The target is the colicin D immunity protein domain-containing protein from Eubacteriales.

Target sequence: MDELKQLFKELFILLEQNGDSSYSSQMKILERVLKIIDGDGDDLEKFSQVACEYKKLFLPKSGLSEFYVWKDELAERKKINDTLETIKKRLWEIFG

Starting minibinder: SRVMELYIALRDRIREEGLNFEQAKEAAEEIYENEIKKDPNLSESEKEEVKKILQKIVEMLFQ

Here is the predicted structure of the unmutated complex.
């Protein structure tokens, strides 16, 4: 669960800092995920619930599946989007 | 992270071998027998918990 918490926390921060109001529902999903991970309960139940929420975040052609951060400075744009892609790749390896 | 590791292992095996639901249940039992049941570092309570986890993972992957 510690790895999952870090991945979703980084994703939340990245979306909070770089997303716009169109991602408000994804922000709410991420808040729910972090509450599930931090809550009391069985690890299997937490994992099952988080897997369900993951599918909502990464629906084809919607949500974070198409999320990309534009910045004028190339170095900043590359850093943010490389971090984003690393998170997305690892989540896909876990839940995909 | 035991749940995550078991989930990934079963999912990968199911995909690589093309297992159906009944075969996946057999694969989960095999993992338990070979890697968990005989582990001297696990209590009997912990072994039973892992057995239930493996069963639930198969259900999750086929729902």
């Amino acid at each position: 669960m510690d790895e999952l918490k870090q991945l979703f926390k980084e994703l939340f921060i990245l979306l909070e800092q770089n997303g716009d109001s169109s991602y408000s529902s994804q922000m709410k999903i991420l808040e729910r995920v972090l509450k599930i991970i931090d809550g009391d309960g069985d690890d299997l139940e937490k994992f099952s619930q988080v897997a369900c929420e993951y599918k909502k975040l990464f629906l084809p052609k919607s949500g974070l599946s198409e999320f990309y951060v534009w910045k004028d400075e190339l170095a900043e744009r590359k850093k943010i989007n490389d971090t984003l892609e690393t998170i997305k790749k690892r989540l896909w390896e876990i839940f995909g | 992270s035991r749940v995550m590791e078991l989930y990934i292992a079963l999912r990968d095996r199911i995909r690589e071998e093309g297992l159906n639901f009944e075969q996946a249940k057999e694969a989960a039992e095999e993992i338990y027998e070979n890697e968990i049941k005989k582990d001297p570092n696990l209590s009997e309570s912990e072994k039973e918990e892992v057995k239930k986890i493996l069963q639930k993972i198969v259900e999750m992957l086929f729902q």

Nothing here is measured in a lab: the structures are predicted, and each outcome is judged by a computed score for the interface.

## Mutant 1

What follows from the binder edits Val3Leu, Lys52Met and Met60Tyr? Val3 rests against target Asp43, Leu44 and Phe47, Lys52 grazes Leu44, and Met60 meets Phe47 and Ser48.

Predicted affinity decreases relative to the start. No reliable binding pose emerges, though the larger side chains may crowd target Phe47.

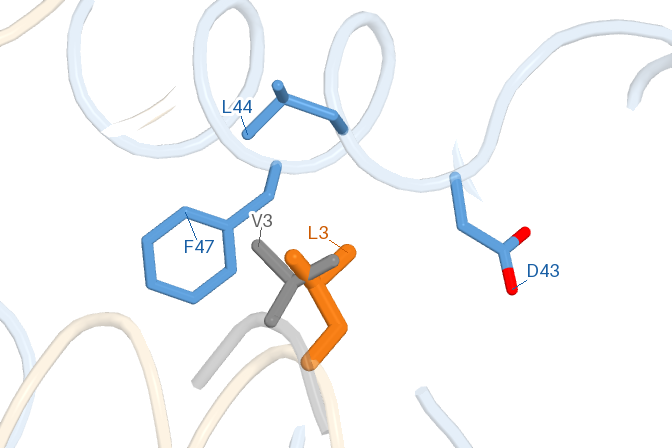
Val3Leu beside target Asp43, Leu44 and Phe47, with the old side chain gray, the new one orange and target residues blue. Dashes in these pictures mark polar contacts in a single prediction; the discussion ignores those that don't recur across predictions.

## Mutant 2

How do Val3Ala, Glu49Ile and Lys56Arg fare? Binder Val3 and Lys56 both touch target Leu44, while Glu49 has no regular partner.

The mutant is far inferior by the score, and its placement is uncertain. Alanine may cover too little of target Leu44 and Phe47.

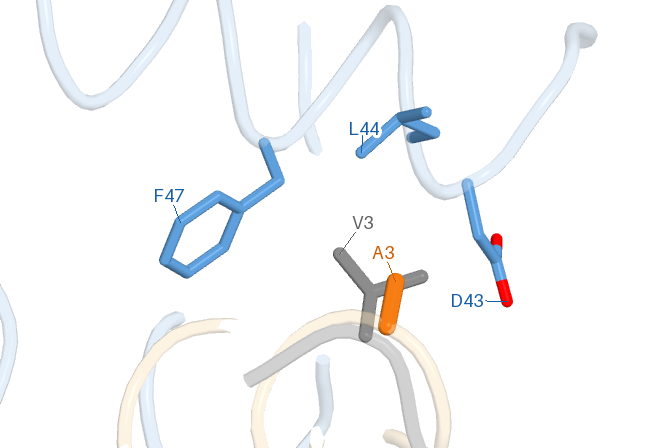
Val3Ala beside target Asp43, Leu44 and Phe47.

## Mutant 3

In the binder's first helix, Tyr7 touches target Phe47 and Ile8 touches Ile94, while terminal Ser1 brushes Met1. What do Ser1Ile, Tyr7Val and Ile8Met do?

The calculation strongly disfavors them and settles on no pose. Valine perhaps lacks the reach of the aromatic ring.

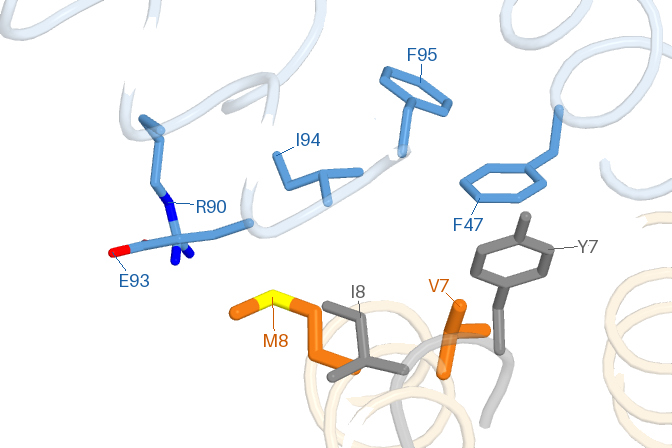
Ile8Met and Tyr7Val near target Phe47, Ile94 and Phe95.

## Mutant 4

What about Val3Leu, Arg11Ile and Ile57Leu? Binder Val3 sits by target Leu44, Arg11 hydrogen-bonds to the backbone of target Glu93, Ile94 and Gly96, and Ile57 makes no lasting contact.

Predicted affinity decreases sharply, with no dependable pose. One plausible cause is that isoleucine's side chain cannot donate hydrogen bonds.

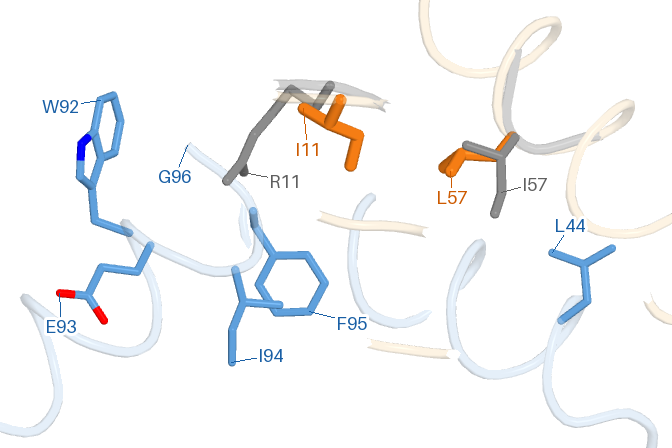
Arg11Ile and Ile57Leu overlaid on the earlier pose, with target Leu44, Glu93, Ile94 and Gly96.

## Mutant 5

Binder Met4 nestles against target Leu4, Phe47 and Ile94, while Ser1 and Arg11 meet opposite ends of the target chain. What comes of Ser1Ile, Met4Tyr and Arg11Leu?

This is expected to be a much weaker binder. Its contacts are unresolved, but both bulk at position 4 and lost hydrogen bonds at 11 could contribute.

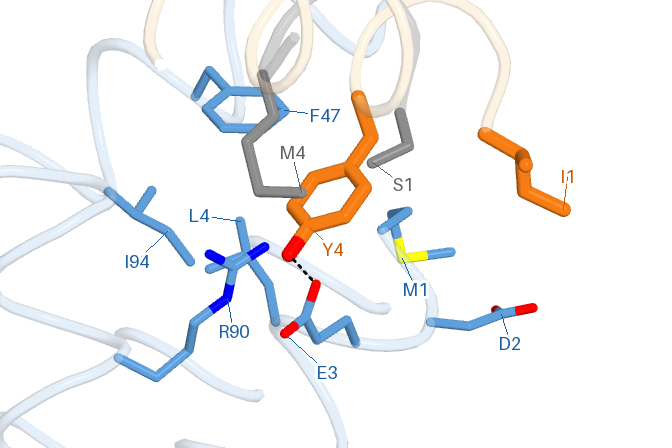
Met4Tyr and Ser1Ile near target Met1, Leu4, Phe47 and Ile94.

## Mutant 6

How do Met4Phe, Phe21Arg and Lys52Ser compare? Binder Met4 lies against target Phe47, Lys52 skims Leu44, and Phe21, in the second helix, has no consistent target contact.

They are far inferior by the score and yield no trustworthy pose. The ring may fit poorly, or Arg21 may disturb the binder's fold.

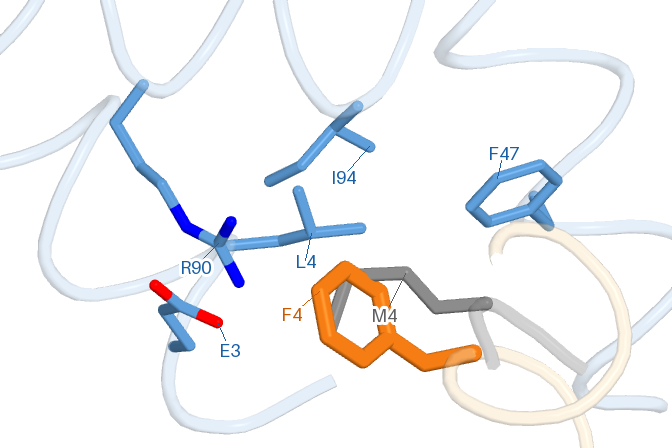
Met4Phe among target Leu4, Phe47 and Ile94.

## Mutant 7

What if Met4Phe comes with Ser1Tyr and Met60Tyr? Both binder methionines touch target Phe47, and Ser1 lies near target Met1.

The mutant is heavily disfavored by the calculation and cannot be placed reliably. Rigid rings may accommodate Phe47 less easily than flexible chains.

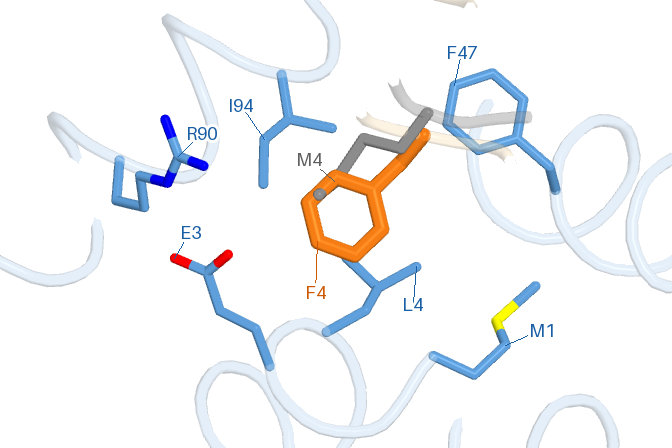
Met4Phe near target Met1, Leu4, Phe47 and Ile94.

## Mutant 8

What happens with Arg11Lys, Asp39Asn and Lys52Arg? Binder Arg11 bonds to the target's C-terminal backbone, loop residue Asp39 has no stable target contact, and Lys52 just reaches target Leu44.

Predicted affinity increases, and all three edits pass into the best design so far. Lys11 keeps the backbone hydrogen bond to target Glu93 and lies against Phe95 and Gly96, while Arg52 forms a salt bridge with target Asp42. Arginine's longer reach may help, although no edit is tested alone.

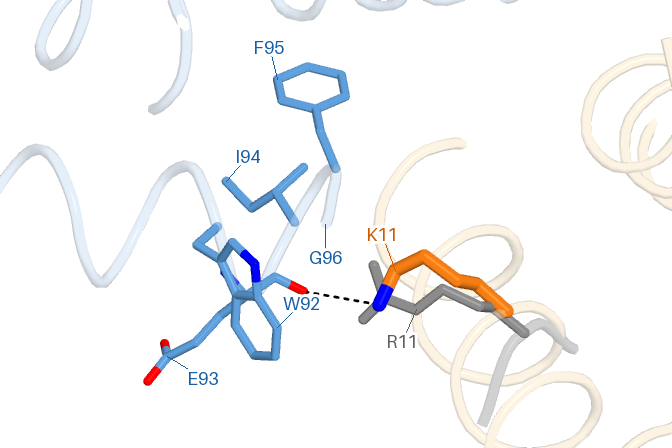
Arg11Lys beside target Glu93, Phe95 and Gly96.

## Mutant 9

Binder Ile8 touches target Ile94, Arg15 now only grazes Gly96, and Glu49 sits near the like charge of target Asp42. Where do Ile8Asp, Arg15Ser and Glu49Met lead?

The result is far inferior by the score to mutant 8, with an uncertain pose. Setting a charge against hydrophobic Ile94 may cost more than any repulsion relieved.

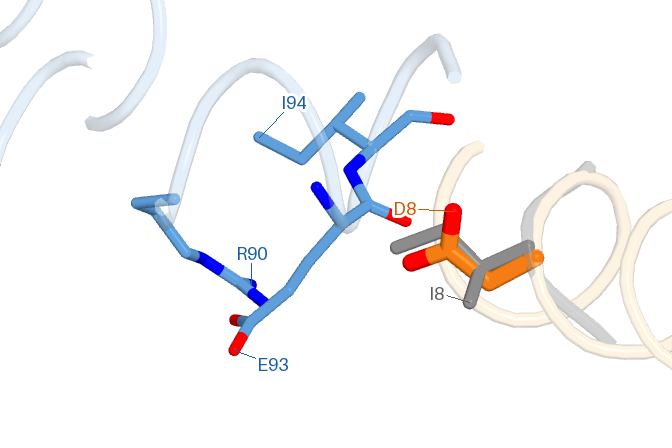
Ile8Asp overlaid on the earlier pose, with target Arg90, Glu93 and Ile94.

## Mutant 10

What of Met4Phe, Tyr7Val and Ile53Thr? Binder Met4 and Tyr7 share target Phe47, and Ile53, in the third helix, meets target Leu44.

A much weaker binder is expected, and no clear pose appears. Hydrophobic packing probably suffers on both helices.

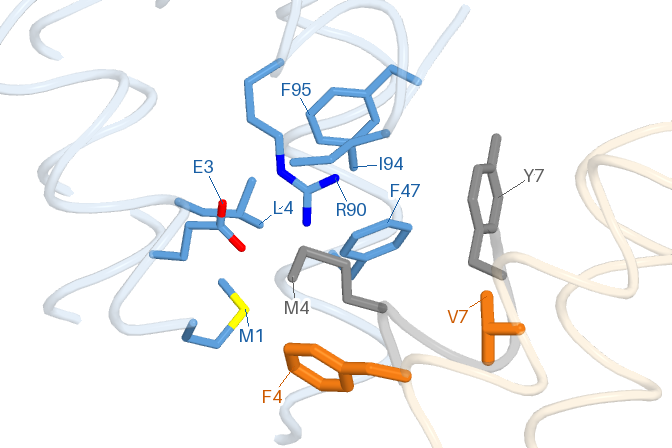
Met4Phe and Tyr7Val overlaid on the earlier pose, with target Leu4, Phe47 and Ile94.

## Mutant 11

How does the design respond to Met4Gln, Lys38Glu and Ile57Ala? Of these binder residues, only Met4 consistently touches the target, at Leu4, Phe47 and Ile94.

Predicted affinity increases greatly, making this the best design so far. Gln4 hydrogen-bonds to target Glu3 while still touching Phe47 and Ile94, and binder Arg52 gains contact with target Leu44. A slim chain with a polar tip seems to suit this edge of the hydrophobic patch, though the other edits may contribute indirectly.

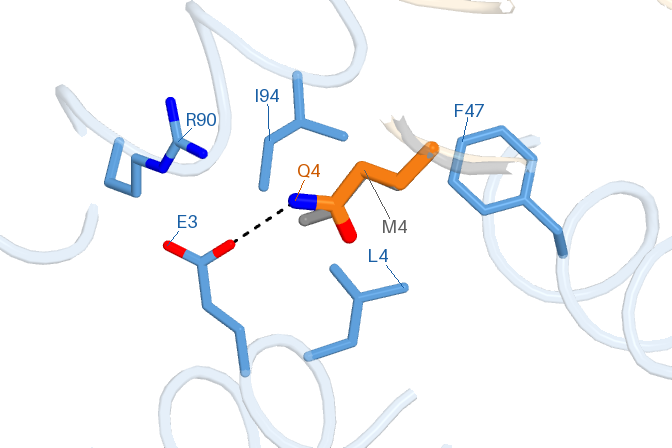
Met4Gln among target Glu3, Phe47 and Ile94.

## Mutant 12

Binder Gln4 bonds to target Glu3, Met60 covers target Phe47 and Ser48, and terminal Gln63 has no fixed partner. What do Gln4Phe, Met60Phe and Gln63Asn bring?

The calculation strongly disfavors them against mutant 11, leaving the pose undetermined. Phenylalanine cannot keep the hydrogen bond, and rings may again crowd the site.

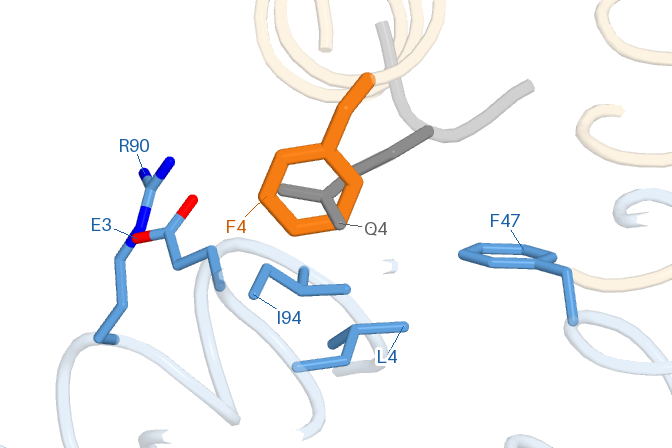
Gln4Phe among target Glu3, Phe47 and Ile94.

## Mutant 13

What is the effect of Val3Ile, Ile14Val and Asn34Glu? Binder Val3 touches target Asp43, Leu44 and Phe47, while the other two lack steady contacts.

The mutant is superior by the score and becomes the best design so far. Ile3 keeps the same neighbors, binder Tyr7 gains target Phe95, and binder Lys56 forms a salt bridge with target Glu45. The extra carbon may adjust how the helices sit, but the contacts do not reveal which edit matters.

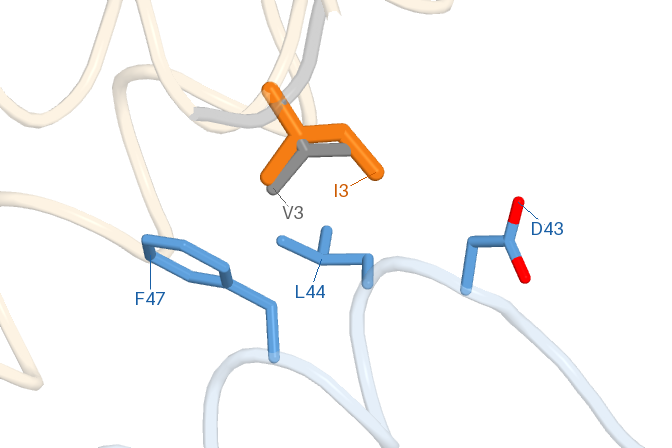
Val3Ile beside target Asp43, Leu44 and Phe47.

## Mutant 14

How do Ser1Glu, Gln4Glu and Ile53Leu play out? Binder Ser1 brushes target Met1, Gln4 bonds to Glu3, and Ile53 leans on Leu44.

Predicted affinity decreases steeply from mutant 13. Positions 1 and 53 keep their partners, but Glu4 now faces target Glu3 with a like charge, and the contacts just gained with Phe95 and Glu45 disappear. Repulsion is a likely cause.

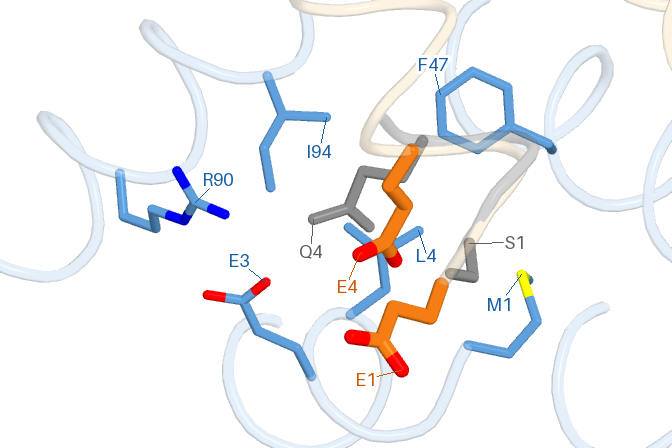
Gln4Glu and Ser1Glu near target Met1, Glu3 and Phe47.

## Mutant 15

And Gln4Lys, Tyr7Glu and Lys56Pro? Binder Gln4 engages target Glu3, Tyr7 touches Phe47 and Phe95, and Lys56 meets Leu44 and Glu45.

This is expected to be a far weaker binder, with no credible pose. Losing the ring and putting proline in a helix may outweigh any attraction between Lys4 and target Glu3.

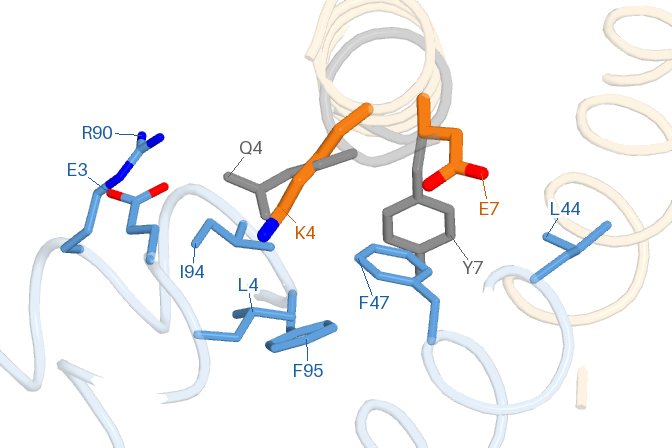
Gln4Lys and Tyr7Glu overlaid on the earlier pose, with target Glu3, Phe47 and Phe95.

## Mutant 16

Binder Ser1 grazes target Met1, Asp12 has no regular partner, and Ile53 touches target Leu44. What results from Ser1Leu, Asp12Lys and Ile53Phe?

The mutant is far inferior by the score. Phe53 reaches target Leu44 and Phe47, but binder Tyr7 and Lys11 lose Phe95, and Lys56 loses Glu45. Binder Arg2 pairs with target Glu3 yet nears target Arg90, and binder Glu5 approaches Glu3. The ring may shift the binder, bringing these like charges together.

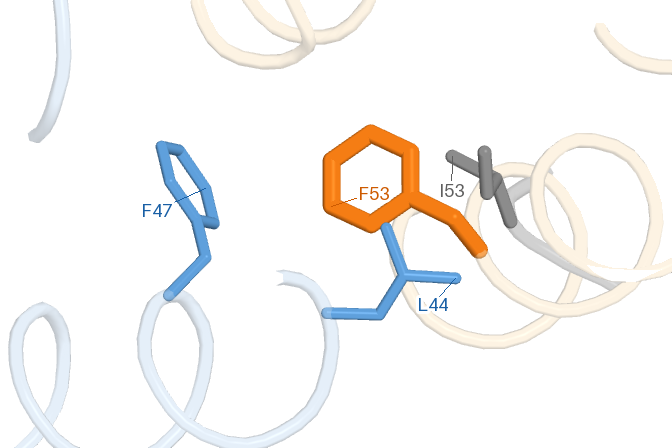
Ile53Phe beside target Leu44 and Phe47.

## What the target wants

The best design overall is mutant 13, which also carries the edits of mutants 8 and 11 and is expected to be a much stronger binder than the start.

Final sequence: SRIQELYIALKDRVREEGLNFEQAKEAAEEIYEEEIKENPNLSESEKEEVKRILQKAVEMLFQ

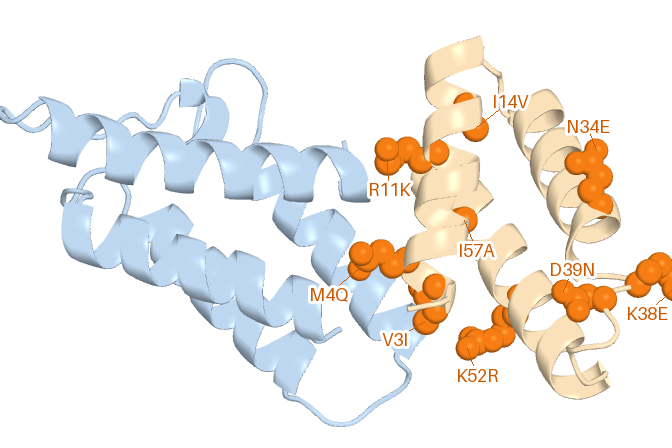
The final complex, with the target pale blue, the binder pale orange and side chains that differ from the start as orange spheres.

The predictions favor hydrophobic cover for target Leu44, Phe47, Ile94 and Phe95, supplied by the binder's branched Ile3, Ile8 and Ile53, aromatic Tyr7 and flexible Met60. Around that patch they favor neutral, polar Gln4 for target Glu3, hydrogen-bond donors Lys11 and Arg15 for the target's C-terminal backbone, and positive Arg52 and Lys56 for target Asp42 and Glu45.

Because the edits come in groups, each preference is an inference. With that caution, the predictions argue against aromatic rings at binder positions 4, 53 and 60, acids at 4, 7 and 8, smaller side chains at 3 and 7, purely hydrophobic ones at 11, and proline at 56.